# Designing a minibinder against a DUF1828 protein

A phenylalanine on a helix, just beyond an arginine and a glycine in a loop, stands out at this site on a DUF1828 domain-containing protein from Pseudomonadota. The site also offers tryptophans, further arginines and several acidic side chains. The binder has 75 residues and meets this surface mainly through two helices.

Target sequence: MMTNRTQVDLDDLIAAHEWVSCDGPFETAAYISRADGKIYWEGEGIEEELPADIEDGTLYIMVPHRREFDLGARLAIRFAADQLSGADYDQVRAIFGRRGAFARFEDLLDRRGRLQLWYDHQNQALIEALREWCEESGLELSQKRREP

Starting binder: EPTREEMEEEAEEIRDEIQEIRLAYFKLLFQMKRDGKEDDEEGKKVLDFLLRKFRELSNDFDNIIDWLEEEDDDD

Backbone model:
Amino acid sequence: MMTNRTQVDLDDLIAAHEWVSCDGPFETAAYISRADGKIYWEGEGIEEELPADIEDGTLYIMVPHRREFDLGARLAIRFAADQLSGADYDQVRAIFGRRGAFARFEDLLDRRGRLQLWYDHQNQALIEALREWCEESGLELSQKRREP
Amino acid sequence: EPTREEMEEEAEEIRDEIQEIRLAYFKLLFQMKRDGKEDDEEGKKVLDFLLRKFRELSNDFDNIIDWLEEEDDDD
Repeated sequence: MMTNRTQVDLDDLIAAHEWVSCDGPFETAAYISRADGKIYWEGEGIEEELPADIEDGTLYIMVPHRREFDLGARLAIRFAADQLSGADYDQVRAIFGRRGAFARFEDLLDRRGRLQLWYDHQNQALIEALREWCEESGLELSQKRREP
Repeated sequence: EPTREEMEEEAEEIRDEIQEIRLAYFKLLFQMKRDGKEDDEEGKKVLDFLLRKFRELSNDFDNIIDWLEEEDDDD
């Protein structure tokens, strides 16, 4: 078990996670140095060159894609079950049986005055998932620059 | 009920929109860092709006991908 873990900045990790979670026509990636927690970015529009040894998994670890955390429809349905009336929950379940579910889900929440609560919940769930991922990866998530 | 081809077309359209949001978000983020305006409230509001739109689109993209994978599994 590791006792002195490399620290990774929370804001930097969130941004890198969002970067690698882009499913555009060009692949994106980001890598955390196990030595100092610096994040290297890869993809179109990135001018910084990667270290020559970036593929060495003993030296770098890839930032996870959003699909690794299952924080989409499952999170939304659980949020609705915990926070909304039974009637609103039934409507959310119907919404998730059709296309454009998240746009309609967030519109429903907005009409119920709950959209910001959902945004906060989403963000907290991501932070917890990233914290758990860091712990599993031998890293420590730093909260040095947290913005409310 | 949508066909597989219709769902694949929608996924591609969402992916193109995600790409536009990504470019806008990271262009603004890097510009603010370069100009020393990381604390500018107007810029942060725009970044937050883009991030929320990005997450919404990404989640709907994932729903389509899940639907397509379920169709394959039924075979």

All structures and outcomes here are computed predictions, and none has been confirmed by experiment. Each candidate is made from the parent, the best design so far, and is compared with it. Mutations always refer to the binder and are carried forward only when predicted binding improves.

## 1. P2Q and R55L

What happens with P2Q in the binder's opening loop and R55L in helix 2? The candidate is predicted to bind worse. In the parent, P2 rests against target R99, and R55 forms a salt bridge with target E18. The candidate cannot be placed reliably on the target. Leucine cannot pair with an acid, which may explain the loss, but the two mutations are not tested apart.

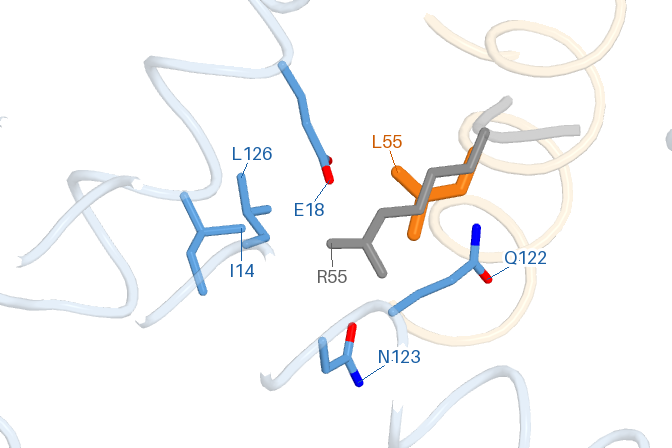
R55L near target E18, Q122 and N123, with the old side chain gray, the new one orange and target residues blue. Throughout, dashed lines are the polar contacts of just the one model drawn; the text follows the consensus of the predictions, so the two can differ.

## 2. F30Y

How does F30Y, which adds a hydroxyl to a ring in helix 1, affect the design? The modelled interaction gets weaker. Binder F30 lies against target W41 and I46, whereas tyrosine makes no lasting contact. The polar hydroxyl probably suits this hydrophobic patch poorly.

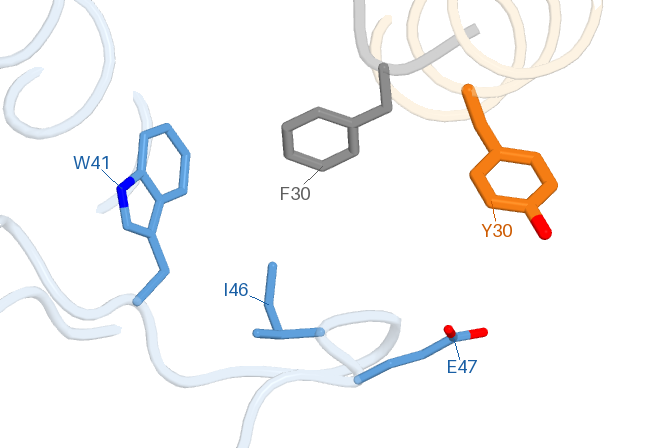
F30Y beside target W41, I46 and E47.

## 3. D62W and E69Q

What comes of removing two acids from helix 2 with D62W and E69Q? Predicted binding is about the same. Binder D62 forms salt bridges with target R66 and R67 but sits near the like charge of target D23. Tryptophan hydrogen-bonds to that aspartate and lies along target H65, R66 and R67. Binder Q69 grazes target R67, where E69 has no steady contact, and binder N59 gains a hydrogen bond to target R66. The new contacts may offset the lost salt bridges.

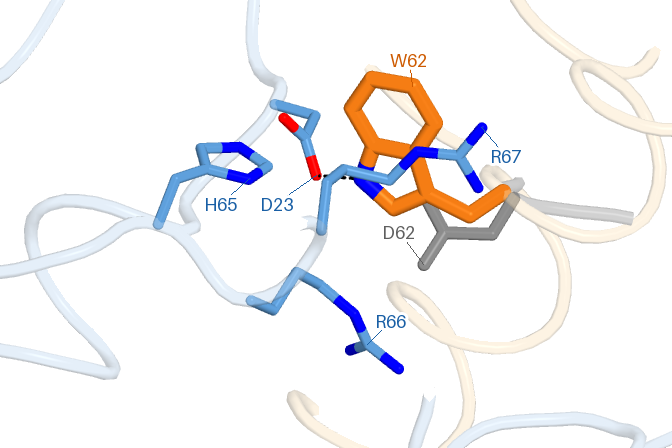
D62W among target D23, H65, R66 and R67.

## 4. R55H

Does R55H in helix 2 make a difference? The modelled interaction is essentially unchanged. Histidine replaces the salt bridge to target E18 with a hydrogen bond and close packing against the same residue. This suggests that a polar partner for the glutamate can serve without a full positive charge.

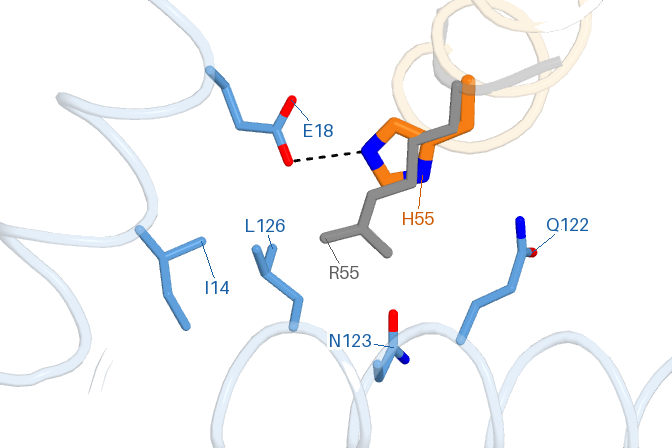
R55H with target I14, E18 and N123.

## 5. D60V and F61N

What follows from the neighboring mutations D60V and F61N in helix 2? Predicted binding is far weaker. Binder D60 accepts hydrogen bonds from the backbone of target A101, F102 and A103, while binder F61 touches target D23. No dependable binding arrangement emerges for the candidate. Valine cannot make those bonds and may offer little in exchange, although losing the neighboring ring could also contribute.

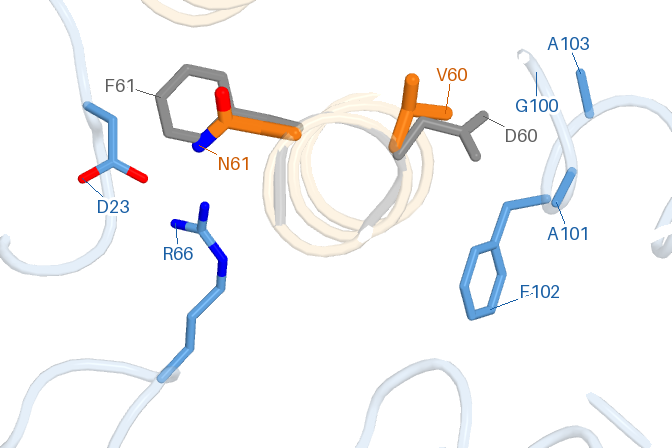
D60V and F61N laid onto the parent's pose, near target D23, R66 and G100 to A103.

## 6. S58P

How does the design respond to S58P in helix 2? It is expected to be a much weaker binder. Binder S58 touches target R66 and hydrogen-bonds to it through the backbone. With proline, the binder's placement becomes uncertain. Proline lacks an amide hydrogen and restricts the backbone, so it plausibly distorts the helix in the middle of the interface.

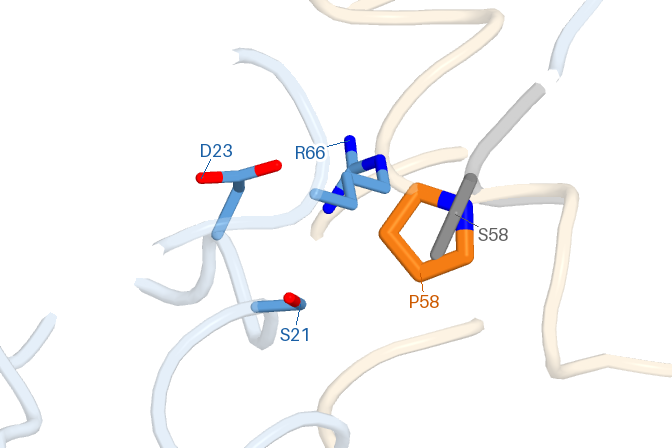
S58P overlaid on the parent's pose, with target S21, D23 and R66.

## 7. F26Y

What does F26Y do in helix 1? It is predicted to impair binding. Binder F26 nestles against target E18, W19 and W41. Tyrosine keeps the tryptophan contacts and adds a hydrogen bond to the backbone of target A15, but loses the glutamate contact. The new bond may not repay the cost of shifting the ring or taking its hydroxyl out of water.

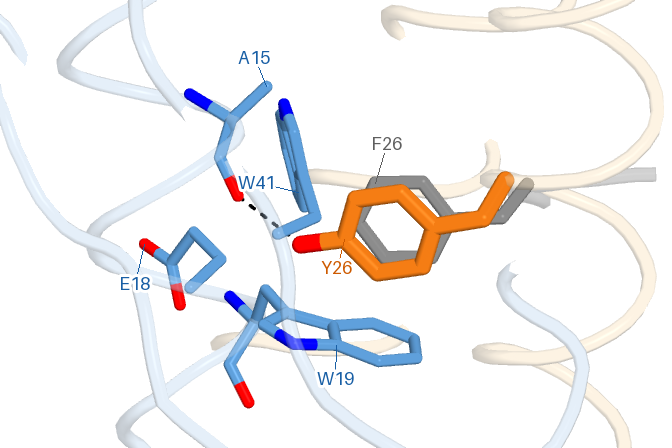
F26Y among target A15, E18, W19 and W41.

## 8. E56M

What is the effect of E56M in helix 2? The candidate is predicted to bind better and becomes the parent. Binder E56 lies against target F102, A103 and E106, which brings two negative charges close together. Methionine keeps the same neighbors without the charge. The likely gain is relief from repulsion, helped by a flexible hydrophobic chain that suits the target's phenylalanine and alanine.

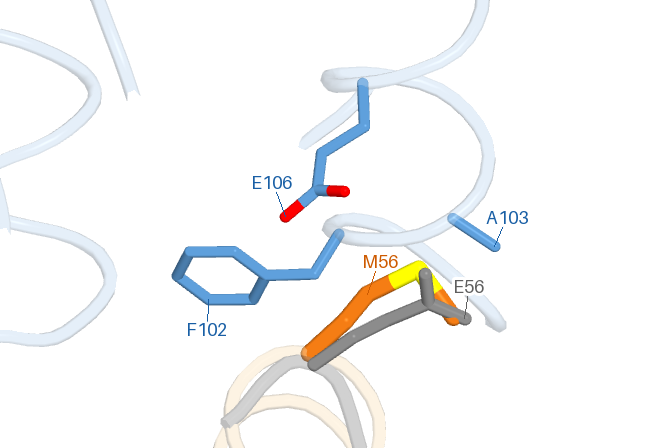
E56M beside target F102, A103 and E106.

## 9. W67M

How does W67M, late in helix 2, compare with the parent? Predicted binding stays about level. The tryptophan has no persistent target contact, while methionine reaches target R99. That added contact apparently counts for little, and the mutation is not kept.

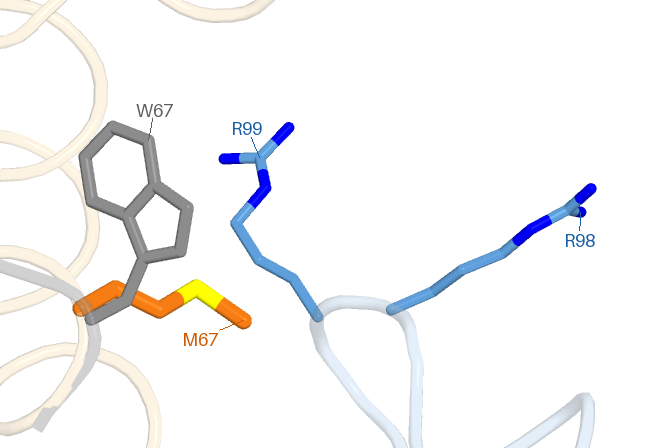
W67M near target R98 and R99.

## 10. D60L

What happens when D60L puts leucine into helix 2? The modelled interaction gets far weaker. The aspartate fits against target G100 and F102 and bonds to the backbone of target A101 to A103, whereas the candidate finds no reliable pose. Backbone amides suit a carboxylate, and a branched aliphatic side chain probably gives up those bonds without a compensating fit.

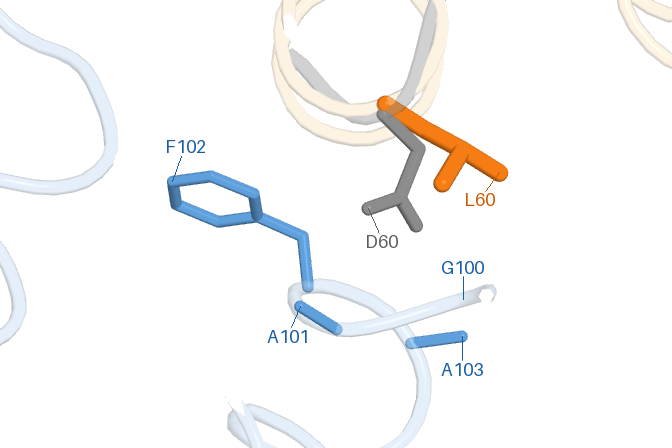
D60L laid onto the parent's pose, beside target G100, A101, F102 and A103.

## 11. R55F

How does an aromatic ring fare in helix 2 with R55F? Predicted binding is weaker. The salt bridge to target E18 disappears, and the ring settles against target H17 and L126. Binder Y25, F26 and F54 gain contacts with target E18, A15 and S21, respectively. Since histidine is tolerated here, the likely problem is the missing polar link to the glutamate.

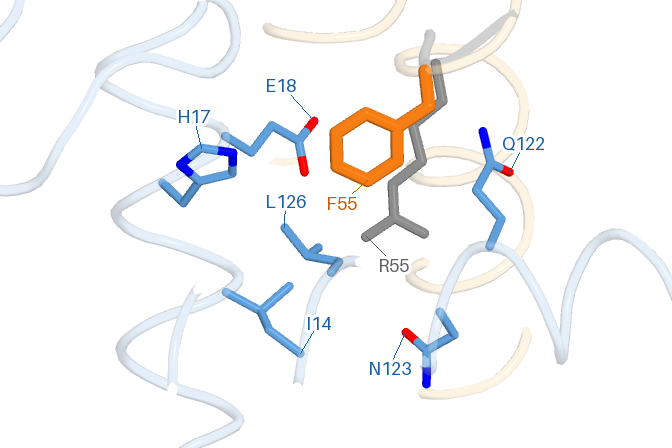
R55F with target H17, E18 and L126.

## 12. N59D

What results from turning an amide into an acid with N59D in helix 2? The candidate is expected to be a weaker binder. Aspartate retains the contact with target F102 and adds a hydrogen bond to target Q122, while binder E10 gains one to the backbone of target G100. These contacts do not explain the decline, though partly burying a new charge could be costly.

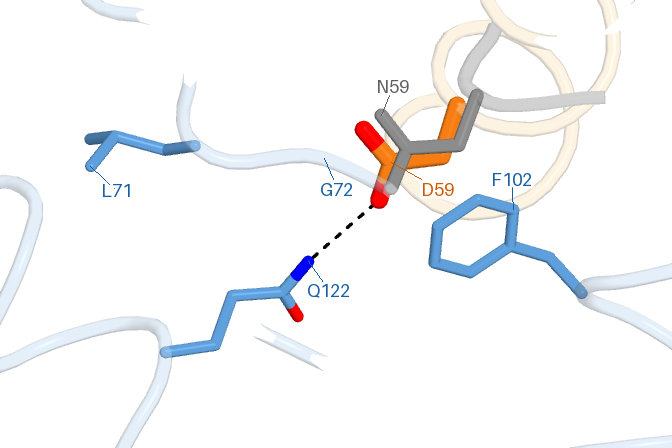
N59D among target L71, G72, F102 and Q122.

## 13. E10D and S58F

What do E10D in helix 1 and S58F in helix 2 do together? They leave predicted binding much as it is. The shorter acid keeps the salt bridge to target R99 but loses its packing there. Phenylalanine retains serine's contact with target R66 and extends to target S21 and C22, and binder Q19 now meets target F26. Gains and losses may cancel.

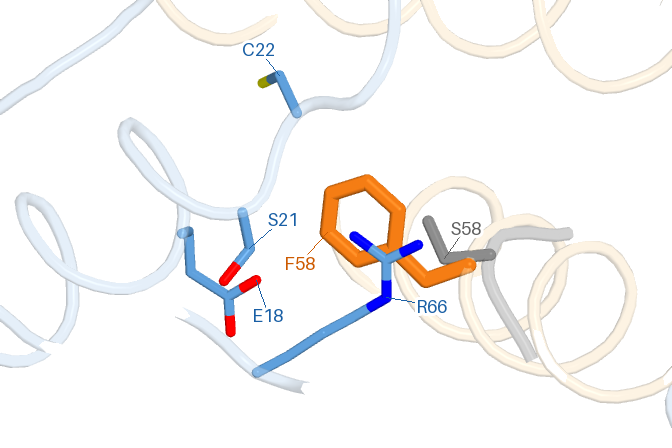
S58F beside target S21, C22 and R66.

## 14. P2D and S58M

How about P2D in the opening loop with S58M in helix 2? The candidate is predicted to bind about as well as the parent. Binder position 2 loses touch with target R99, while binder E6 gains a salt bridge to that arginine. Methionine keeps the contact with target R66 and adds target S21. Binder position 58 seems to have room for larger side chains, with no evident benefit.

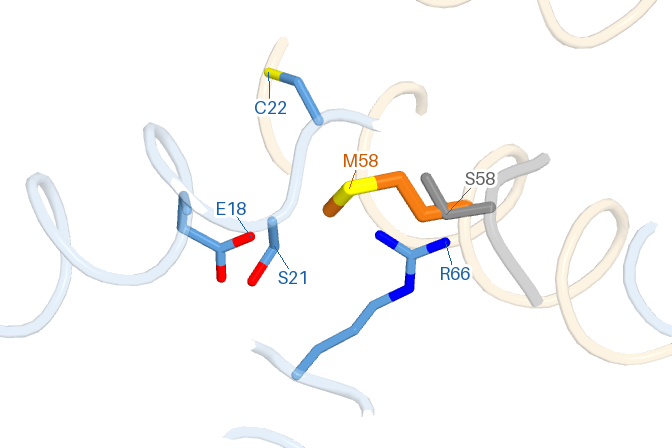
S58M near target S21, C22 and R66.

## 15. P2K and R22E

Where do P2K in the opening loop and R22E in helix 1 lead? They are predicted to impair binding severely. In the parent, P2 touches target R99 and R22 touches target C22, but the candidate has no well-defined position on the target. An acid at binder position 22 may be repelled by target E18 and D23, although lysine near target R99 could also be unfavorable.

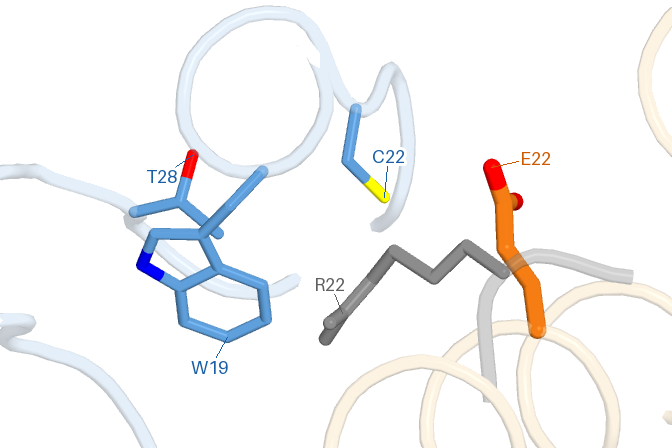
R22E with target W19, C22 and T28.

## 16. F26V and F30L

What if F26V and F30L replace two rings in helix 1 with aliphatic side chains? The candidate is predicted to bind far worse. Together the phenylalanines cover target E18, W19, W41 and I46. Valine keeps only the tryptophans, and leucine just brushes the isoleucine. Binder R22 and L23 gain contact with target W19, and binder Y25 with target A15. The smaller side chains probably underfill the patch, though their separate effects are unknown.

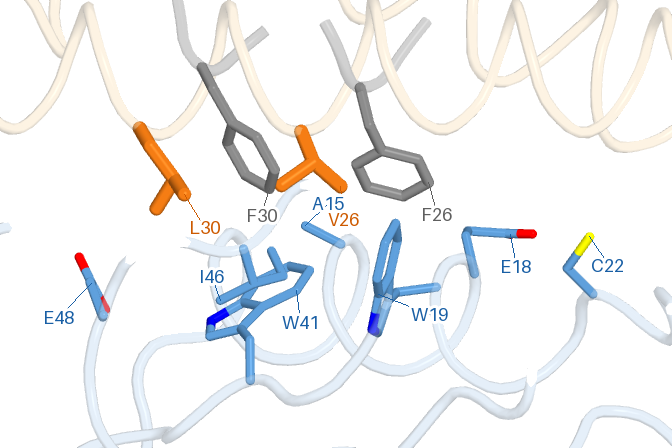
F26V and F30L near target E18, W19, W41 and I46.

## 17. D60W

How does the design respond to D60W in helix 2? The modelled interaction holds roughly steady. Tryptophan loses aspartate's backbone hydrogen bonds but spreads across target G100, F102 and A103. Binder E10 gains a hydrogen bond to the backbone of target G100, and binder R55 gains one to target N123. The broad ring and these new bonds may supply compensation that leucine cannot. The parent keeps D60.

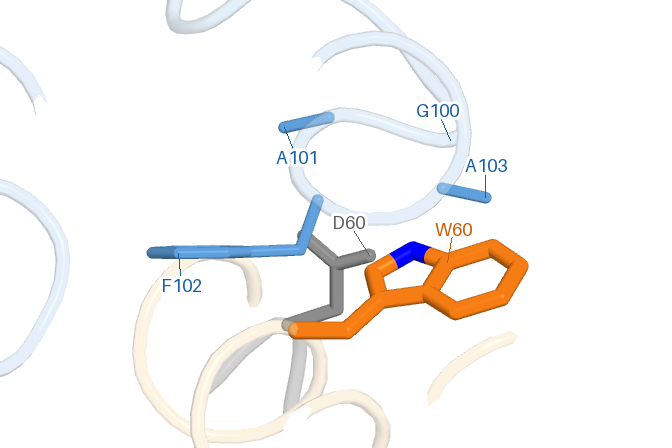
D60W beside target G100, A101, F102 and A103.

## 18. R22H and D39E

What follows from R22H in helix 1 and D39E in the connecting loop? Predicted binding is stronger, and both mutations pass into the parent. Histidine preserves arginine's contact with target C22, lies against target W19 and hydrogen-bonds to the backbone of target E18 and W19. Binder F54 also gains contact with target S21. Neither acid at binder position 39 steadily engages the target, so histidine is the likelier contributor, but no candidate isolates it.

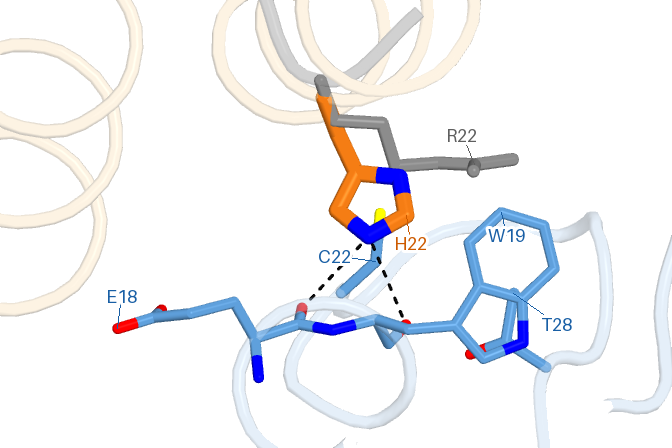
R22H among target E18, W19, C22 and T28.

## 19. E38D and F54V

What is the effect of E38D in the connecting loop with F54V in helix 2? The modelled interaction gets weaker. Shortening binder E38 removes its salt bridge to target R145. Binder F54 rests on target S21 and C22, whereas valine only skims target E18. Binder H22 also loses its backbone hydrogen bonds and its packing against target W19. The phenylalanine may help hold that histidine in place, though either mutation could account for the decline.

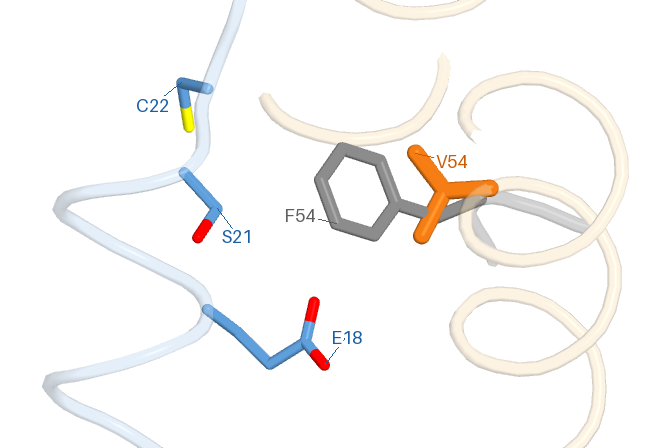
F54V near target E18, S21 and C22.

## The final design

The best design is candidate 18, which carries R22H, D39E and E56M. It is predicted to bind far better than the starting binder, and its interface is modelled with confidence.

Final binder: EPTREEMEEEAEEIRDEIQEIHLAYFKLLFQMKRDGKEEDEEGKKVLDFLLRKFRMLSNDFDNIIDWLEEEDDDD

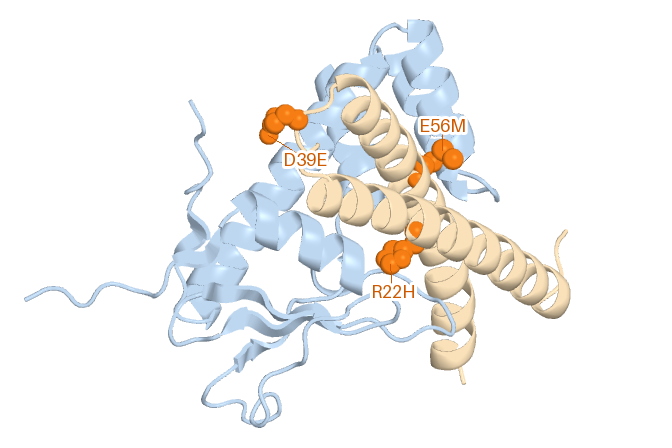
The whole final complex, with the target pale blue, the binder pale orange and the side chains that differ from the start shown as orange spheres.

## What this target wants from a binder

On binder helix 1, the predictions favor phenylalanines at positions 26 and 30 to cover target W19, W41 and I46. Tyrosine at either position, or smaller side chains at both, weakens predicted binding. Histidine at binder position 22 and phenylalanine at 54 appear to suit the target stretch from E18 to C22, although that evidence comes from paired mutations.

On binder helix 2, the predictions favor arginine or histidine at 55 as a polar partner for target E18, and uncharged methionine at 56 beside target F102 and E106. Binder position 59 does better with asparagine than with aspartate. Aspartate at binder position 60 matches the backbone of target A101 to A103, with tryptophan a comparable alternative, and binder D62, D66 and E69 complement the basic patch at target R66 and R67.

The predictions argue against giving the binder proline at 58, a branched aliphatic side chain at 60, a purely hydrophobic one at 55 and, less certainly, an acid at 22. Added contacts alone are a poor guide here, since several candidates gain them while predicted binding stays level or falls.